The target is a DUF3168 domain-containing protein from Robiginitomaculaceae, or possibly one domain of it. The site is a face of beta strands with neighboring loops, where aromatic and aliphatic side chains lie among charged ones.

Target sequence: MSGSVNIAAQAEDLARAVHVVLRDNLDIQYALGGTNGEPPRLYDAAPEDPVYPYLTYGAMRSEDISADETPLSSHQITLHLWSRYTGRAEVLSLLSRVAAALDATSLSGVGPLSVRSSNPIYSDVLRAADGRTHHGLLRMSMTTQELEVNL

Starting 65-residue minibinder: QETYAERLERSLDFSPEEKAEFRRRLRERLEERGLSWELFEQGEGSAPDYMDVFEEVEDEMRREQ

Backbone model:
């Protein structure tokens, strides 16, 4: 084993795991248009004229929280949901389903990281003044450890 | 009545003094990107572009702590 925790590599691995878990989750696929061979609407940068609803990835912060020979990292991830359904029901459902999909077991199944915990730490729904767009804000806290890779 | 911008600031665990500085930087940064503070404050602008700037300023200030 070559050494210390690489926070940037863990952040990259975790961001990939989040995307894969959301992309492959059936509830998310159904909710974000990932049916009939189309990928669900998960974006780093939203297209100019997006189809609603969709999700955009927000900021990610990662910190080394290792203690006593236990290499641990803590991550805060922000996700945004954008809805134009009449009322708040769709965006509230999306927030709930995304938070539930991002469980530690599912995330651990993707890459080289063991996800020790994954919890929502902030959730809110805002309405744009255009009266049409509802913005769901979700912040997740996750704790990770490198998983030994077996061939 | 709480504005869109005020609601978003509640997601920041910043002191009132830090929130005042955050607003000052955010307004300046939005204008640099050709985005409108007035539209953002009222929630009328394109939300993903505004959230990118919001989070850049948030991250910048957190690194200074």

Every structure and binding effect here comes from a computer prediction, and none is measured. The binder initially sets helix 1 against target Y122, D124, L126, H135 and R139, and helix 4 against a stretch that includes W82, H80 and R61. Each design mutates the best binder so far, called the reference, and is compared with it. Mutated positions are always the binder's.

The first design makes R to F at position 7, R to Y at 10, G to R at 43 and E to D at 44, and it underperforms in silico. No reliable pose emerges, so the new contacts are unknown. Phenylalanine cannot keep R7's salt bridge to target D124, a plausible cost, though the other mutations may contribute.

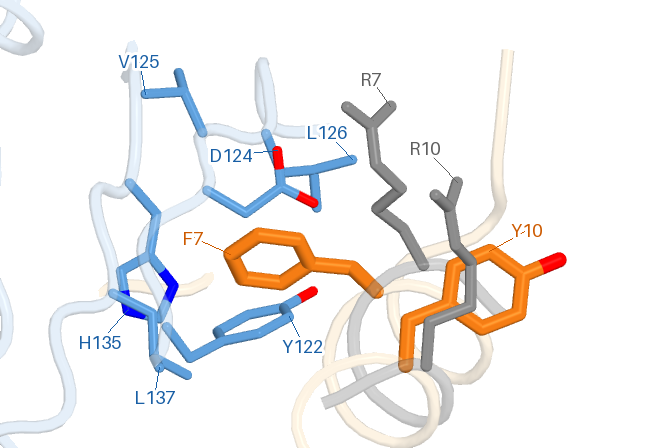
R to F at 7 and R to Y at 10 near target Y122, D124 and L126, with old side chains gray, new ones orange and target residues blue. Each close-up shows one of several predicted models, with close polar atoms joined by dashes; the text counts only contacts that most of the models share.

With Y to L at position 4, S to I at 11 and P to M at 48, the binder is predicted to bind far more weakly. Its placement is uncertain. Leucine and isoleucine lack the hydroxyls of Y4 and S11, which hydrogen-bond to target H135 and R139, and methionine replaces a compact ring nestled against target A46, Y54 and W82.

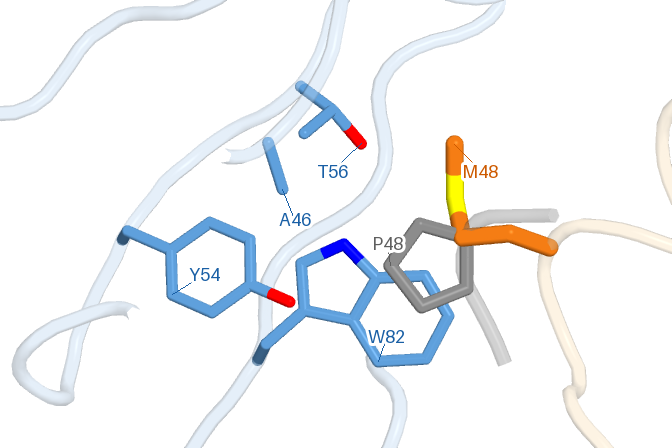
P to M at 48, with target A46, Y54 and W82.

Combining L to I at position 8, E to I at 44 and E to D at 55 gives weaker predicted binding. In the reference, these residues meet target L126, A129 and the G58/A59/H80 patch, respectively. Isoleucine's branching may suit helix 1 less well than leucine, but without a dependable pose that is a guess.

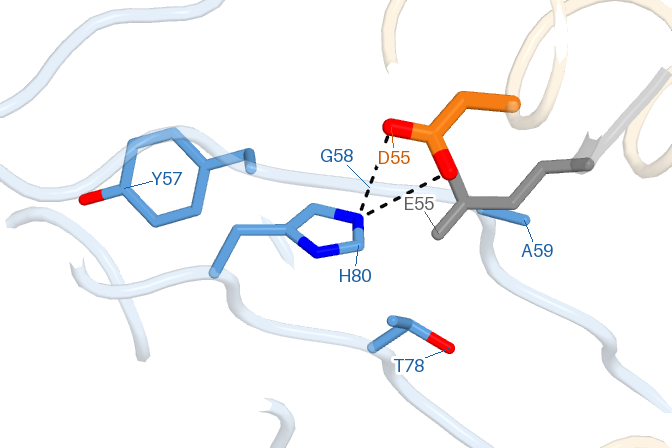
E to D at 55, with target G58, A59 and H80.

S to K at position 11, E to Q at 44, P to M at 48 and D to R at 59 together underperform badly in silico. The pose is again unresolved. Lysine and arginine would bring positive charge near target R139 and R61, so repulsion is one possible cause.

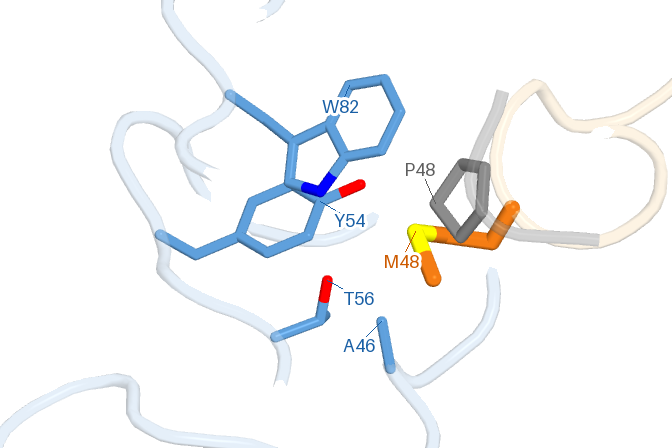
P to M at 48 beside target Y54, T56 and W82.

The design with E to Q at position 41, Q to T at 42 and E to D at 55 is predicted to bind about as tightly as the reference. Positions 41 and 42, in helix 3, have little contact with the target. The shorter D55 keeps the hydrogen bond to target H80 and gives up target A59, which binder E58 and D59 now touch. Either acid seems workable here.

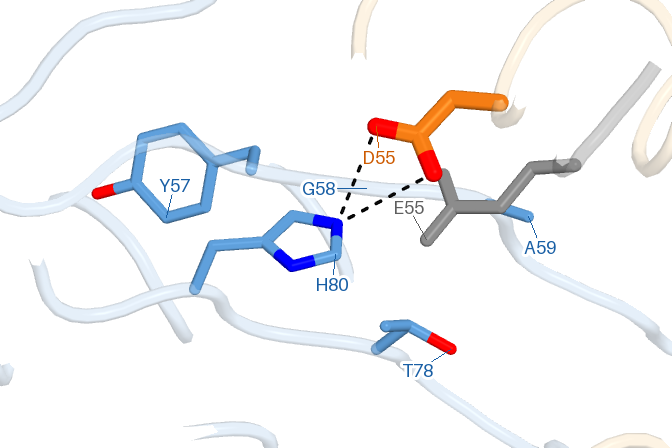
E to D at 55 near target G58, H80 and T78.

Next come R to K at position 7, R to H at 10, P to S at 48 and M to A at 51, and the design is predicted to bind more weakly. It has no trustworthy pose. M51 normally lies against target H80, W82 and H135, and alanine is probably too small to fill that aromatic surround.

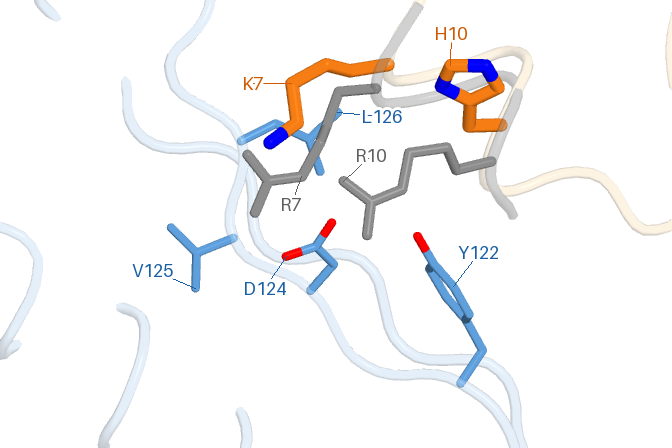
R to K at 7 and R to H at 10, with target Y122, D124 and L126.

A binder carrying S to A at position 11, G to S at 43, E to D at 44 and P to D at 48 underperforms in silico. Binder A11 still meets target Y122 and bonds to R139 through its backbone, but the side-chain bond is gone. Binder D44 loses the packing on target A129, and D48 that on Y54 and W82. Several small losses may add up.

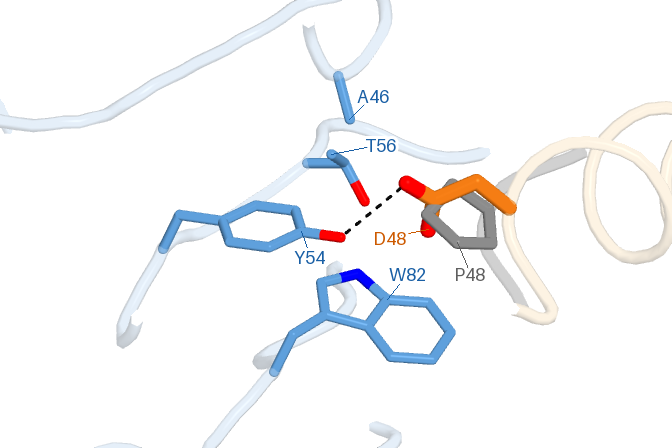
P to D at 48, with target A46, Y54 and W82.

F to W at position 40, Q to T at 42, P to E at 48 and E to D at 55 leave predicted binding essentially unchanged. W40 and T42 stay off the target, and D55 again bonds to target H80. Unlike aspartate, glutamate at 48 packs on target W82 and hydrogen-bonds to Y52 and Y54, so its extra reach may compensate for losing proline. The starting binder remains the reference.

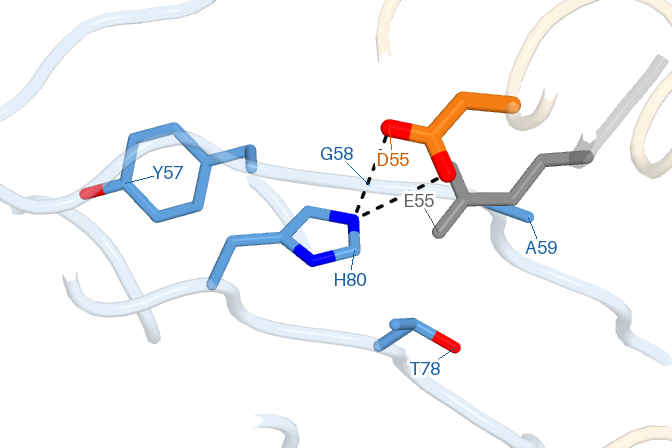
E to D at 55 beside target G58, A59 and H80.

With Q to S at position 1 and A to L at 5, the design outperforms in silico and becomes the reference. Neither position, at the N-terminus and in helix 1, steadily touches the target before or after. The only new interaction brings binder R62 close to the like-charged target R61, so the contacts don't explain the gain.

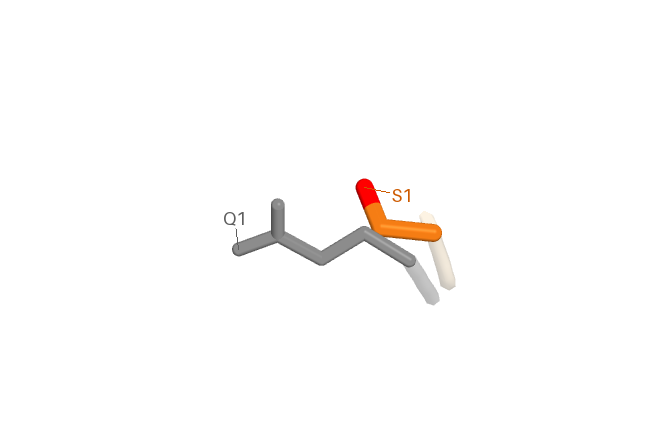
Q to S at 1, with no target residue close enough to draw.

Pairing R to Q at position 7 with P to K at 48 yields a design predicted to bind more weakly. Q7 keeps target L126 and bonds to the R127 backbone, but loses the D124 salt bridge, which binder R10 takes up. K48 leaves target Y54 and W82 for A45 and the D44 backbone. The substitute contacts apparently fall short.

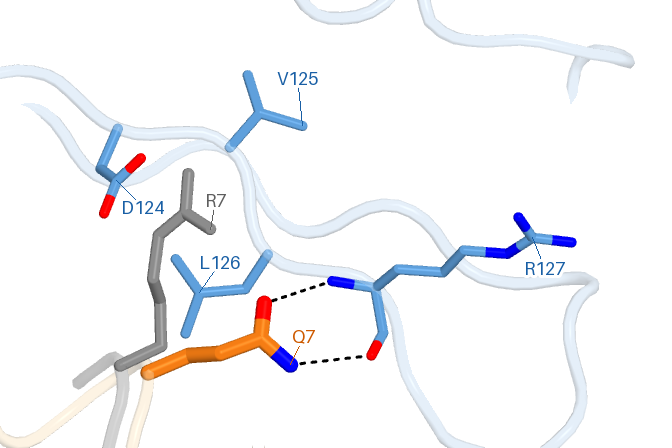
R to Q at 7, with target D124, L126 and R127.

Y to E at position 4, R to Q at 10 and Q to E at 42 make a binder that underperforms by a wide margin in silico. Q10 now rests on target Y122, and E42 makes no lasting contact. E4 still reaches target L126 but loses both the packing and the hydrogen bond that tyrosine makes with H135. Trading a ring for a charge beside leucine looks the likeliest cost.

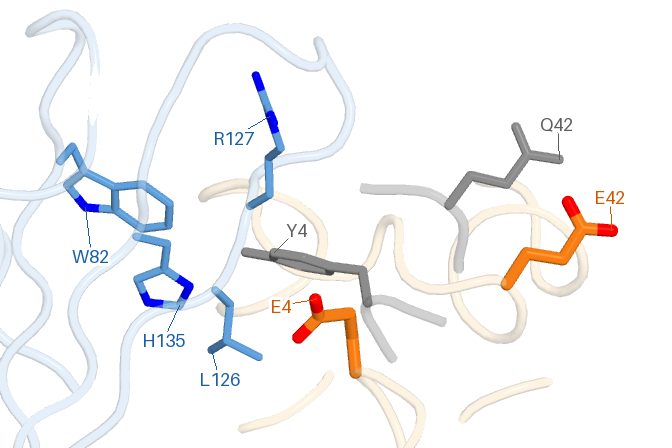
Y to E at 4 and Q to E at 42, with target L126, R127 and H135.

For S to F at position 11, Q to W at 42, A to I at 47 and M to H at 51, predicted binding is much weaker. F11 spreads across target T78, Y122, L137 and R139 but forfeits the hydrogen bond to R139. H51 keeps only target W82, I47 just grazes it, and W42 contributes no stable contact. Added bulk does not seem to repay the lost bond and methionine packing.

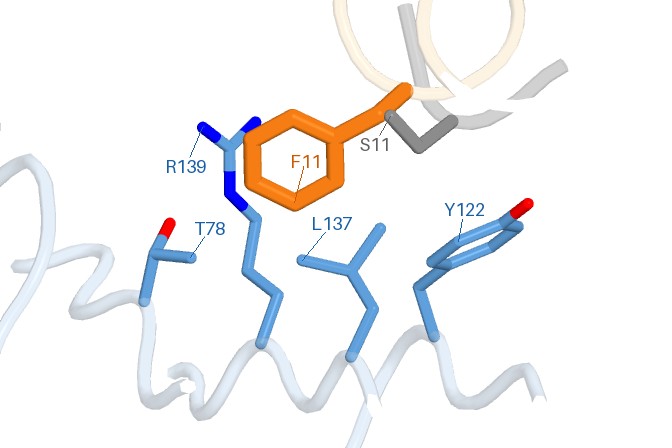
S to F at 11, with target T78, Y122, L137 and R139.

E to D at position 55, D to S at 59 and R to Y at 62, all in helix 4, give a design predicted to bind more tightly, and all are carried forward. D55 holds target H80, while S59 only brushes A59 and M60. R62 sat near the positive target R61 and R139, whereas Y62 packs on M60 and R61 without that repulsion. Since D55 appeared in designs that changed little, tyrosine is the more appealing explanation, though it is not tested alone.

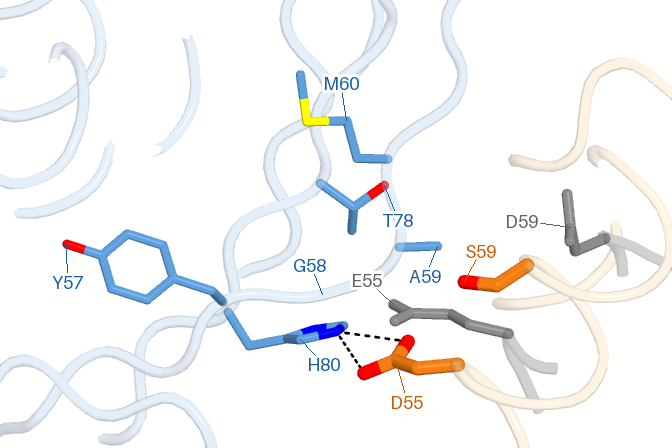
E to D at 55 and D to S at 59, with target G58, A59, M60 and H80.

The design with L to P at position 8, R to E at 10, Q to T at 42 and D to E at 52 strongly underperforms in silico. The pose shifts. P8 still touches target L126 and E52 gains A45 and A46, but binder Y4 loses target H135, R7 its D124 salt bridge, and position 10 its bond to Y122. Proline lacks the amide hydrogen a helix needs, so it may distort helix 1.

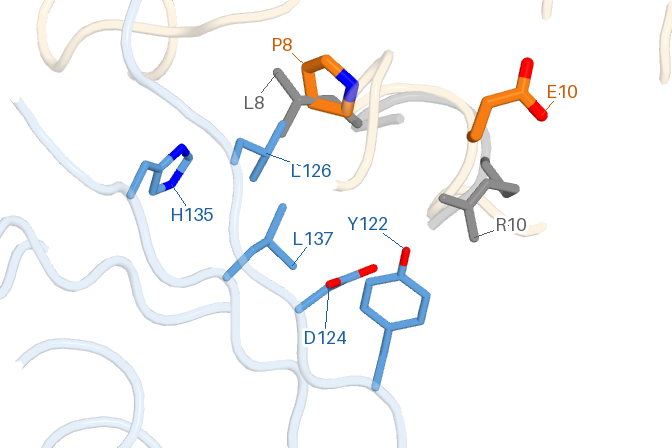
L to P at 8 and R to E at 10, with target Y122, D124 and L126.

Given Y to M at position 4, G to Y at 43, D to Q at 55 and S to P at 59, the binder is predicted to bind much more weakly. No convincing pose is found. The mutations remove the ring at target H135 and the acid at H80, alter the loop glycine whose backbone bonds to target A129, and put proline inside helix 4. Any of these could be responsible.

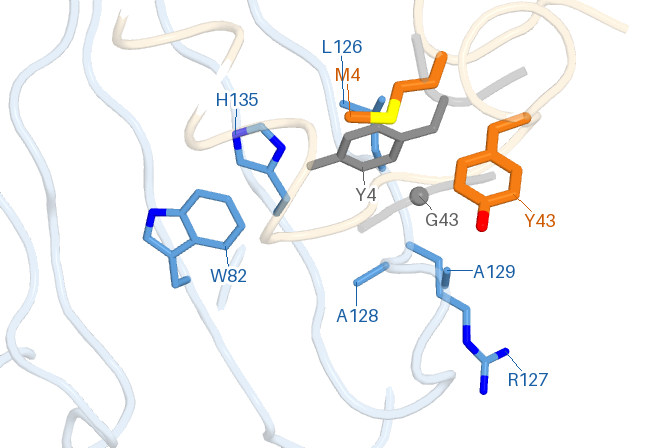
Y to M at 4 and G to Y at 43, with target L126, A129 and H135.

S to V at position 11, Q to M at 42, E to L at 44 and D to S at 55 also lead to far weaker predicted binding. V11 adds packing on target L137 and R139 but retains only its backbone bond to R139. S55 loses the bond to target H80, and M42 and L44 offer little contact. These polar links seem to matter more than extra hydrophobic surface.

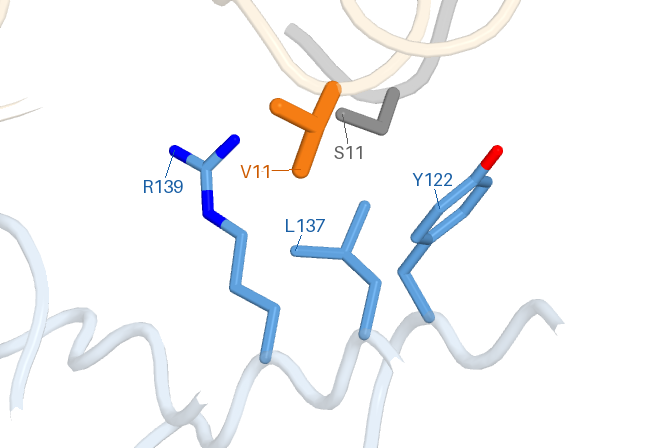
S to V at 11, with target Y122, L137 and R139.

With R to A at position 10 and S to D at 46, the design matches the reference in silico and is not kept. Binder A10 drops the hydrogen bond to target Y122, and loop residue D46 leaves W82 and T133. Binder A47 and P48 settle onto W82 instead, which may offset those losses.

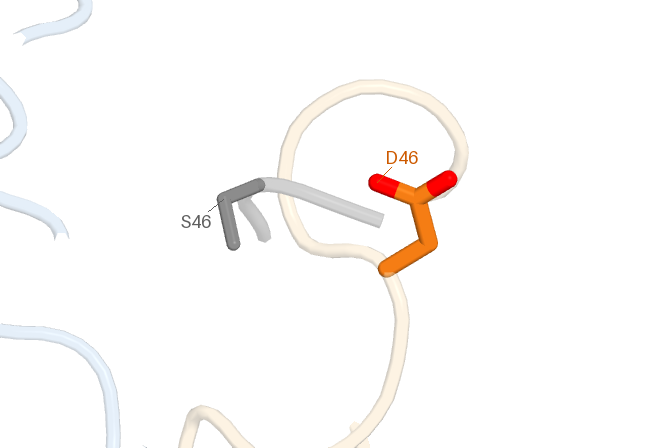
S to D at 46, with the old binder laid onto the new pose and no target residue close enough to draw.

E to A at position 41, S to D at 46, A to L at 47 and M to I at 61 produce a design that outperforms in silico and becomes the reference. Binder A41, D46 and I61 have no persistent target contact. Where alanine made no steady contact at 47, leucine packs on target W82 and A128, and binder P48 regains W82. Leucine's reach plausibly helps, and its shape may matter too, since isoleucine hardly met W82. No design isolates it, however.

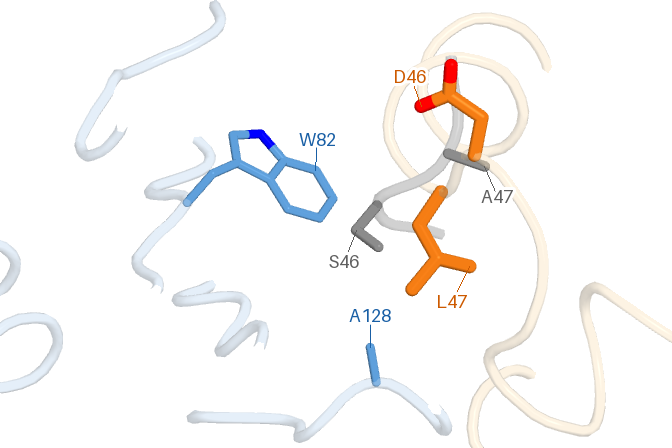
S to D at 46 and A to L at 47, with target W82 and A128 and the old binder laid onto the new pose.

That design is the best overall, with a confidently modelled interface and far tighter predicted binding than the start. It carries S1, L5, A41, D46, L47, D55, S59, I61 and Y62.

Final sequence: SETYLERLERSLDFSPEEKAEFRRRLRERLEERGLSWELFAQGEGDLPDYMDVFDEVESEIYREQ

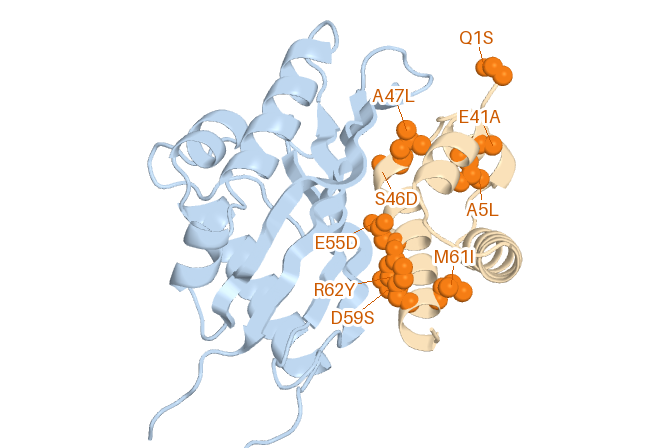
The final complex, with the target pale blue, the binder pale orange and side chains that differ from the start as orange spheres.

On helix 1, the predictions favor tyrosine at 4 to pack and bond with target H135, arginine at 7 to pair with D124, leucine at 8 against L126, and a small hydroxyl at 11 for R139. In the loop, glycine at 43 bonds through its backbone to target A129.

On helix 4, they favor nonpolar cover for target W82 from leucine at 47, proline at 48 (glutamate appears tolerable) and methionine at 51. Beyond that, they favor an acid at 55 for target H80, glutamate at 58 for R139, and tyrosine at 62 against M60 and R61, where it also bonds to Q76.

They disfavor designs that put proline in the middle of either helix, add positive charge near the target's arginines, or swap the hydrogen-bonding side chains at 4 and 11 for hydrophobic ones. Because the mutations all come in groups, these preferences for individual positions remain inferences.